Reshaping a minibinder for an HS6-type ribosomal protein

The target is an HS6-type ribosomal protein (S12/L30/L7a family) from Hathewaya, and the sequence used here may be just one domain of it.

Target sequence: MCLIKLSIINPGGIVMFKKDSKKIIGVKQSIKALKNLESLSYVQVYVARDAAEKVIKPLLELAQNNTLDVIYIPTMQELGEICNIDVGAAAALILENNIIDL

The binder is a helical minibinder of 89 residues, which starts as: DDDDDAGLSDAGLLRRMISLARRYLRRWKSGKATDDDRERLMRSFRRLIKKASPESKPLLMGFYDLAKGDDSPEEFAEVLADWEEDANQ

Computed backbone of the complex, before any changes:
Amino acid sequence: MCLIKLSIINPGGIVMFKKDSKKIIGVKQSIKALKNLESLSYVQVYVARDAAEKVIKPLLELAQNNTLDVIYIPTMQELGEICNIDVGAAAALILENNIIDL
Amino acid sequence: DDDDDAGLSDAGLLRRMISLARRYLRRWKSGKATDDDRERLMRSFRRLIKKASPESKPLLMGFYDLAKGDDSPEEFAEVLADWEEDANQ
Repeated sequence: MCLIKLSIINPGGIVMFKKDSKKIIGVKQSIKALKNLESLSYVQVYVARDAAEKVIKPLLELAQNNTLDVIYIPTMQELGEICNIDVGAAAALILENNIIDL
Repeated sequence: DDDDDAGLSDAGLLRRMISLARRYLRRWKSGKATDDDRERLMRSFRRLIKKASPESKPLLMGFYDLAKGDDSPEEFAEVLADWEEDANQ
């Protein structure tokens, strides 16, 4: 199990996603996954702070309705880098409960 | 095609993305869109986003993020309509 470095979440330490962790990238993909998963207990929702409100609002409402915590990343570029894609991402789900070090 | 993007303002970059998306959507609805067409559209979006100012990148990236995830012409058309509204402001 390899972790992806997330130094931007905790500047004083390193919090890492697993490199092979199950990730769902994108707002629409995340919404579809939240609606179809039988258990949300190991789901973490990530949203970029600089994403336009209209892009993220449906996902934020769904997360709130399901009492899910939302982890904010400063920029879409940084969230994209966390997800190992070459352009930014507005949101993502991580399906493991190993990376919270707030 | 790449040279056509030279000198575009942030508003021009968004309008260019919308124009390319609308052309693709018409092909998709008529059954003529190929995987290559979709790949070229996504590559064009990424190129246009790279040219945008930092203040405009999030809007264009948001369009890219939603458009990338659309599984149907109807969903794609909804996203496109929302961004057309922004482009007209």

The target's site has several parts. One helix presents V27, K28, Q29 and K32, just after G26. Another presents K54 and V55, with D50 in a nearby loop. M76 and Q77 on a further helix, and a stretch running from D86 and V87 through G88, A89 and A90 to A91, complete the surface.

The binder meets it mostly with helices 3 and 4 and the loop between them. Each step makes one or more replacements in the template, meaning the best design so far, and is compared with it. All structures and outcomes here come from computed predictions of the interface, not from measurements of binding.

The first step combines D65L, L66T and D70N, and gives a far poorer predicted binder. In the template, the binder's D65 hydrogen bonds to the backbone of target V27 and A90, L66 rests against V27, K28 and V55, and D70 forms a salt bridge with K28. The variant cannot be placed on the target with confidence. It gives up two negative charges and a hydrophobic side chain at once, so the blame cannot be assigned to any one.

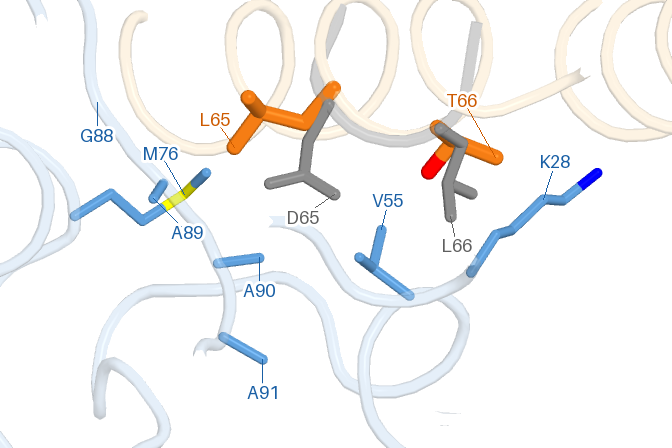
D65L and L66T laid onto the template's pose near target K28, V55 and G88 to A91, with old side chains in gray, new ones in orange and target residues in blue. Throughout, dashed lines are the polar contacts of just the one model drawn; the description keeps to bonds found in a majority of the models.

L66F, on helix 3, also makes a much poorer predicted binder. Leucine fits among target V27, V55 and K28, whereas phenylalanine leaves the model without a reliable pose. Both are hydrophobic, so the likely problem is a ring too large or rigid for the space.

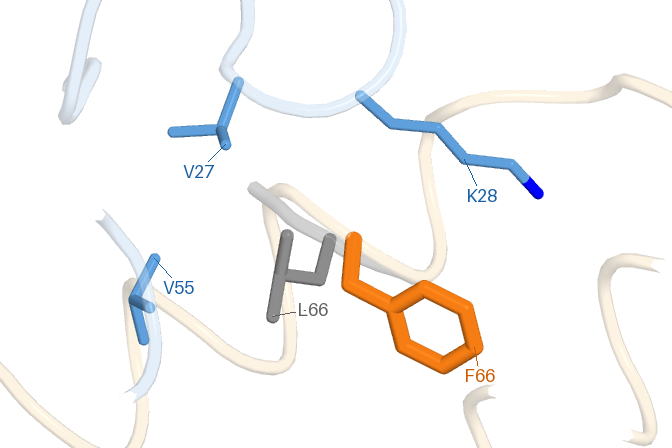
L66F beside target V27, K28 and V55.

With D82S on helix 4, the design is a far better predicted binder. The aspartate only grazes target K54, despite their opposite charges. Serine hydrogen bonds to that lysine through both its backbone and its side chain. A small hydroxyl group seems to suit this spot better than a charge that is poorly placed to pair. This design becomes the template.

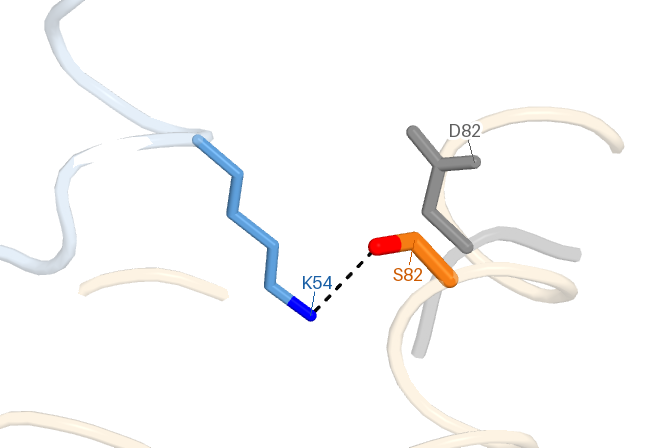
D82S next to target K54.

Next comes G69Q, a much poorer predicted binder. The binder's G69, at the end of helix 3, makes a backbone hydrogen bond to target K32, and with glutamine there no dependable pose emerges. Glycine may be needed to let the backbone approach closely, or to turn into the following loop.

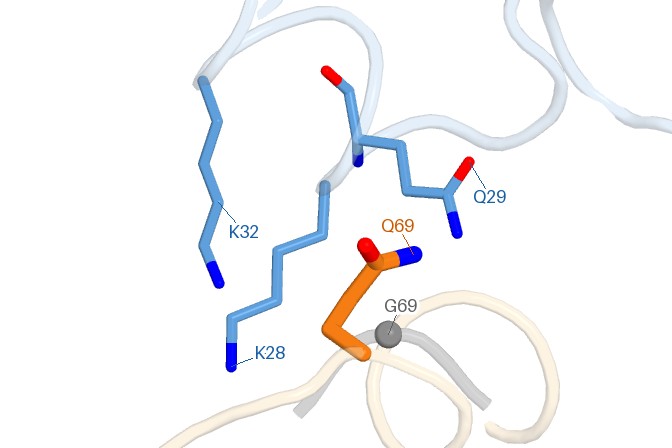
G69Q near target K28, Q29 and K32.

Replacing the binder's aspartate in D86L yields a far poorer predicted binder. D86, on helix 4, forms a salt bridge with target K54. Leucine cannot pair with that charge, and the placement of the binder becomes uncertain, which suggests that the bridge helps anchor this helix.

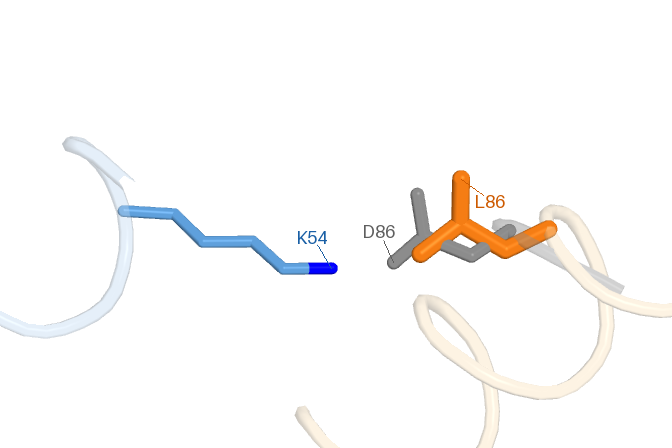
D86L laid onto the template's pose, with target K54.

R46K, L80V and W83F together produce a better predicted binder. On helix 2, R46 leans on target V87. K46 keeps that contact and makes a salt bridge to the target's D86, which arginine makes in the starting design but not in this template. On helix 4, neither leucine nor valine at 80 steadily touches the target, and F83 stays against K54 while giving up the tryptophan's contact with V55. This step alone cannot divide the credit, and all three replacements pass into the template.

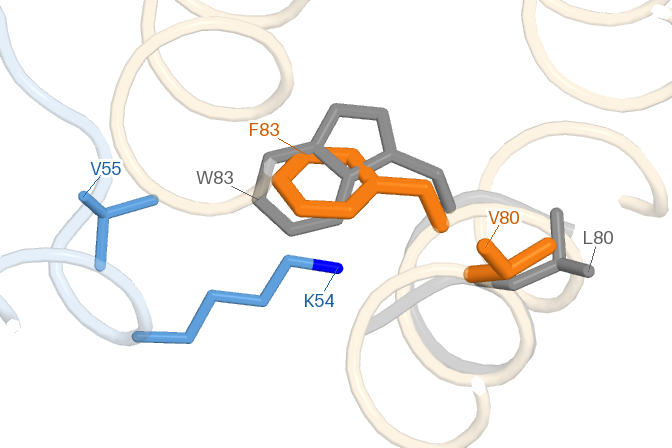
W83F and L80V, shown with target K54 and V55.

S82Q is a poorer predicted binder. Glutamine retains the backbone hydrogen bond to target K54 but loses the one from the serine side chain. Like the original aspartate, it extends farther than serine, so a short reach to the lysine appears to matter more than polarity alone. S82 stays.

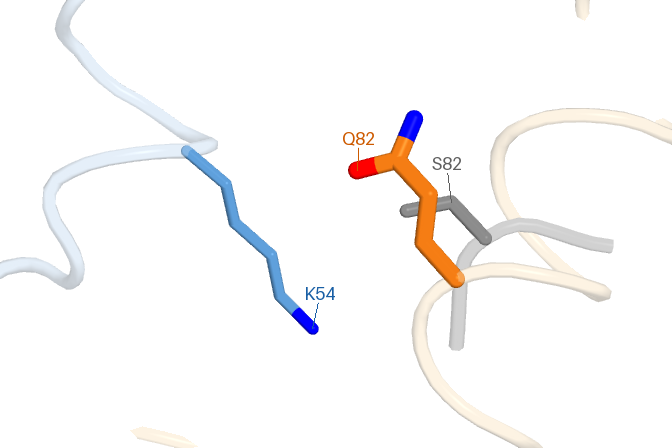
S82Q beside target K54.

The combination of P58Y, F83Q and D86Q is a far poorer predicted binder. In the template, P58 on helix 3 touches target D50, while F83 and D86 both engage K54. The variant has no trustworthy pose. Losing the charge at binder position 86 could be enough, given the D86L result, but the bulky tyrosine and the missing ring at 83 may contribute too.

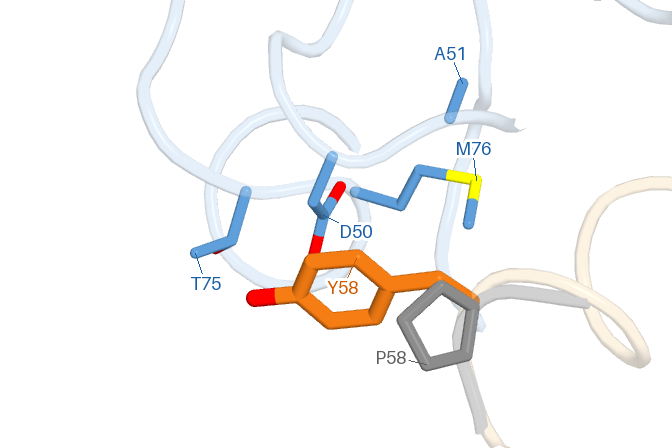
P58Y laid onto the template's pose, near target D50, A51, T75 and M76.

L66Q gives a much poorer predicted binder. Glutamine still reaches target V55, and its backbone hydrogen bonds to K28, but the leucine's close fit against V27 and K28 is gone. A polar amide is probably a poor match for this nonpolar patch. Together with L66F, this suggests that the position needs both the size and the hydrophobicity of leucine.

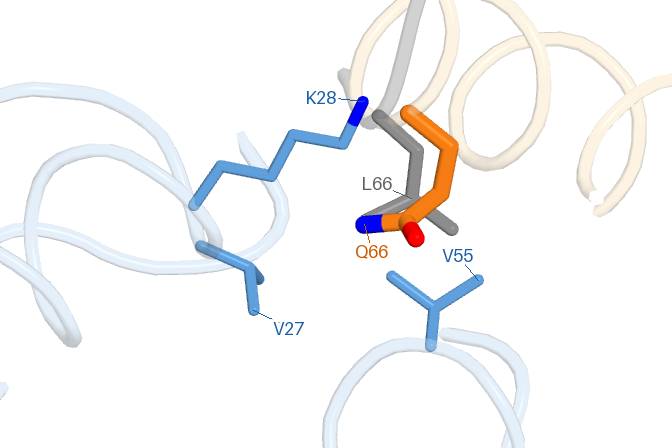
L66Q among target V27, K28 and V55.

F83W restores the starting residue at that position, and the result is a far poorer predicted binder. Tryptophan touches both target K54 and V55, where phenylalanine touches only K54, so the contacts do not explain the drop. Still, this step isolates one of the three replacements adopted together: with K46 and V80 present, the smaller ring is strongly favored.

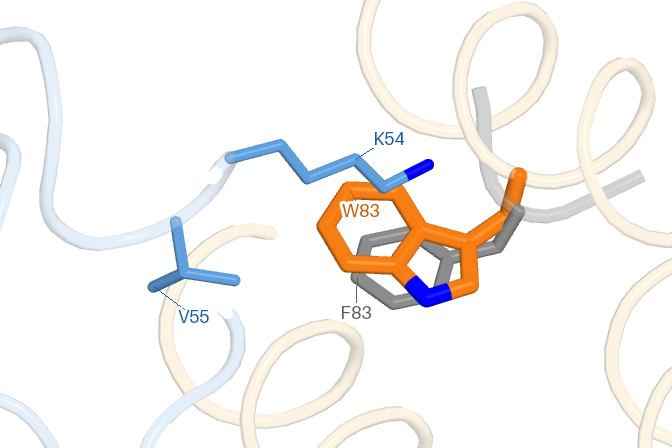
F83W with target K54 and V55.

D65N, on helix 3, makes for a much poorer predicted binder. The aspartate lies against target G26 and A90 and hydrogen bonds to the backbone of V27 and A90. Asparagine keeps A90 but shifts away from G26 and V27, bonding to the backbone of G88 and touching A89. The binder's L66 also gains a backbone hydrogen bond to K28, which does not compensate. A carboxylate can accept hydrogen bonds on both oxygens, and probably suits the exposed backbone at the start of the target's helix better than a neutral amide does.

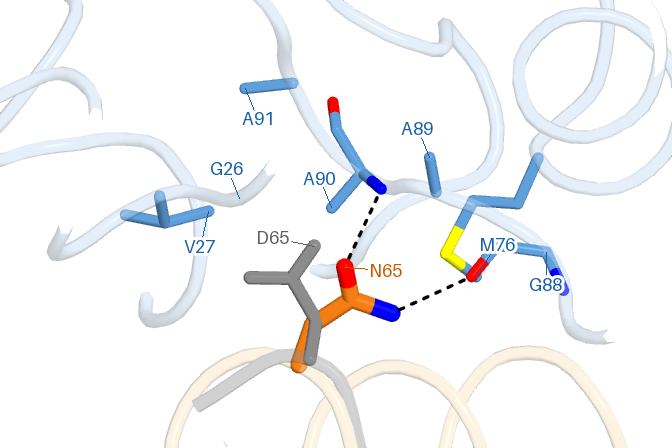
D65N near target G26, V27 and G88 to A91.

The design with V79T, on helix 4, is a better predicted binder. Valine and threonine are similar in shape, and each only brushes target K28. The visible difference lies elsewhere: the binder's G69 regains its backbone hydrogen bond to K32, which an earlier template had. The hydroxyl may help the neighboring loop settle, though that link is indirect. T79 joins the template.

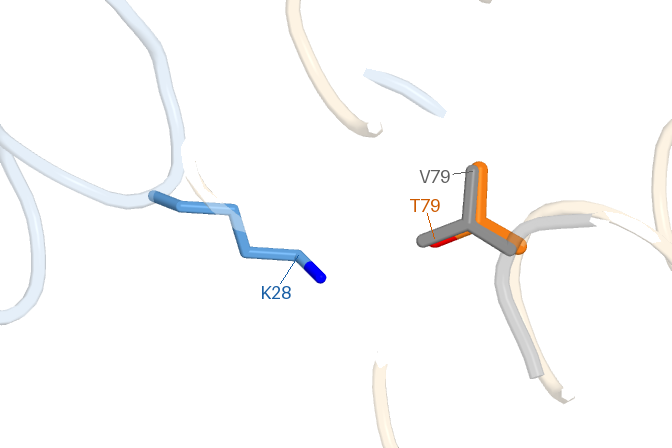
V79T near target K28.

At the same position, T79I is a far poorer predicted binder. Isoleucine makes fuller contact with target K28, but the pairings around it change. The binder's G69 loses its hydrogen bond to K32, D70 loses its salt bridge to K28, and D71 switches from K32 to K28. The larger hydrophobic side chain seems to gain its own contact at the expense of the polar network.

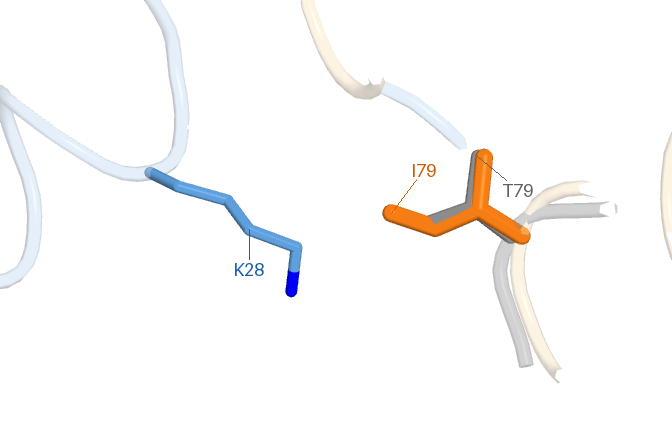
T79I beside target K28.

D70A, in the loop between helices 3 and 4, leads to a poorer predicted binder. Alanine touches target K28 but cannot keep the aspartate's salt bridge. The binder's E75 takes up a bridge to that lysine instead, which may soften the loss without making it up.

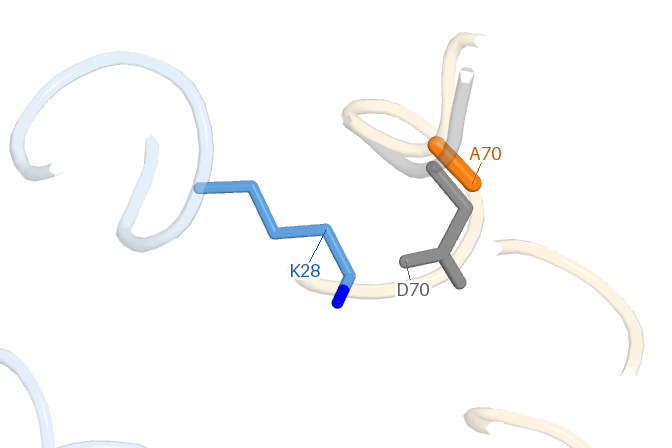
D70A next to target K28.

R22K, on helix 1, is about as good a predicted binder as the template. Neither residue makes lasting contact with the target and the charge is unchanged, so a neutral result is unsurprising. The template keeps R22.

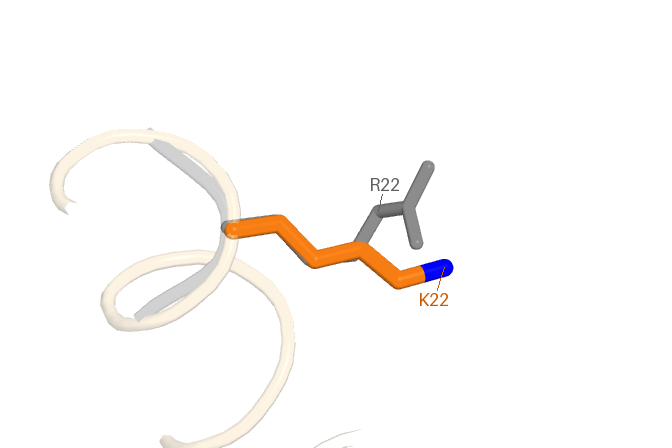
R22K, with no target residue close enough to draw.

With F83M, the design is a much poorer predicted binder. Phenylalanine lies against target K54, while methionine makes no consistent contact with the target. A flat ring may offer the lysine's long side chain a firmer surface than a flexible one can, although tryptophan shows that not every ring will do.

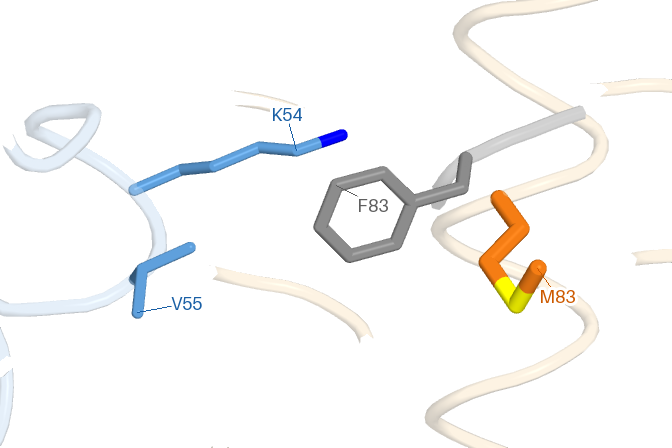
F83M near target K54 and V55.

The best design overall is the one reached with V79T. It carries R46K, V79T, L80V, D82S and W83F, has a confidently modelled interface, and is a far better predicted binder than the starting design.

Final sequence: DDDDDAGLSDAGLLRRMISLARRYLRRWKSGKATDDDRERLMRSFKRLIKKASPESKPLLMGFYDLAKGDDSPEEFAETVASFEEDANQ

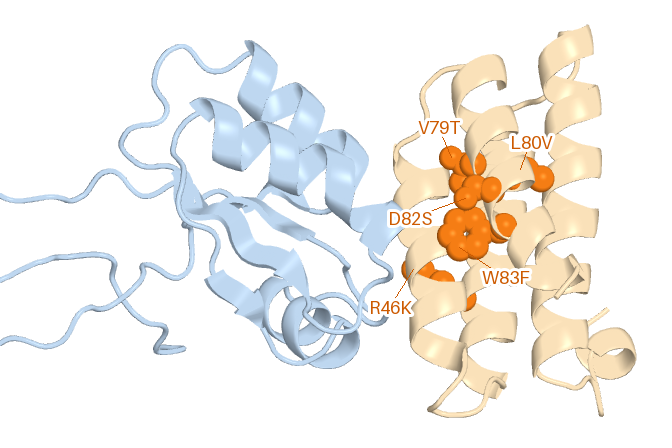
The final complex, with the target in pale blue, the binder in pale orange and the side chains that differ from the start as orange spheres.

For this target, the predictions favor a snug center flanked by well-placed partners for its lysines. At the center, the binder needs aspartate at 65 to meet the backbone of target V27 and A90, and leucine at 66 to fit among V27, K28 and V55. Target K54 is best served by three binder residues: a short serine at 82, phenylalanine at 83 and a negative charge at 86. For target K28 and K32, the favored arrangement is glycine at 69 and aspartates at 70 and 71, with a small polar threonine nearby at 79. Binder K46, P58, M61 and Y64 cover the side of the site around target D50, M76 and D86 to G88, but they, like D71, are never tested individually.

The predictions argue against removing the charge at binder positions 65, 70 or 86, against a ring or an amide at 66, against extra bulk at 69, 79 or 82, and against tryptophan or methionine at 83. They also warn against adding contact for its own sake: I79 and W83 each touch more of the target than the residues they replace, and each gives a far poorer predicted binder.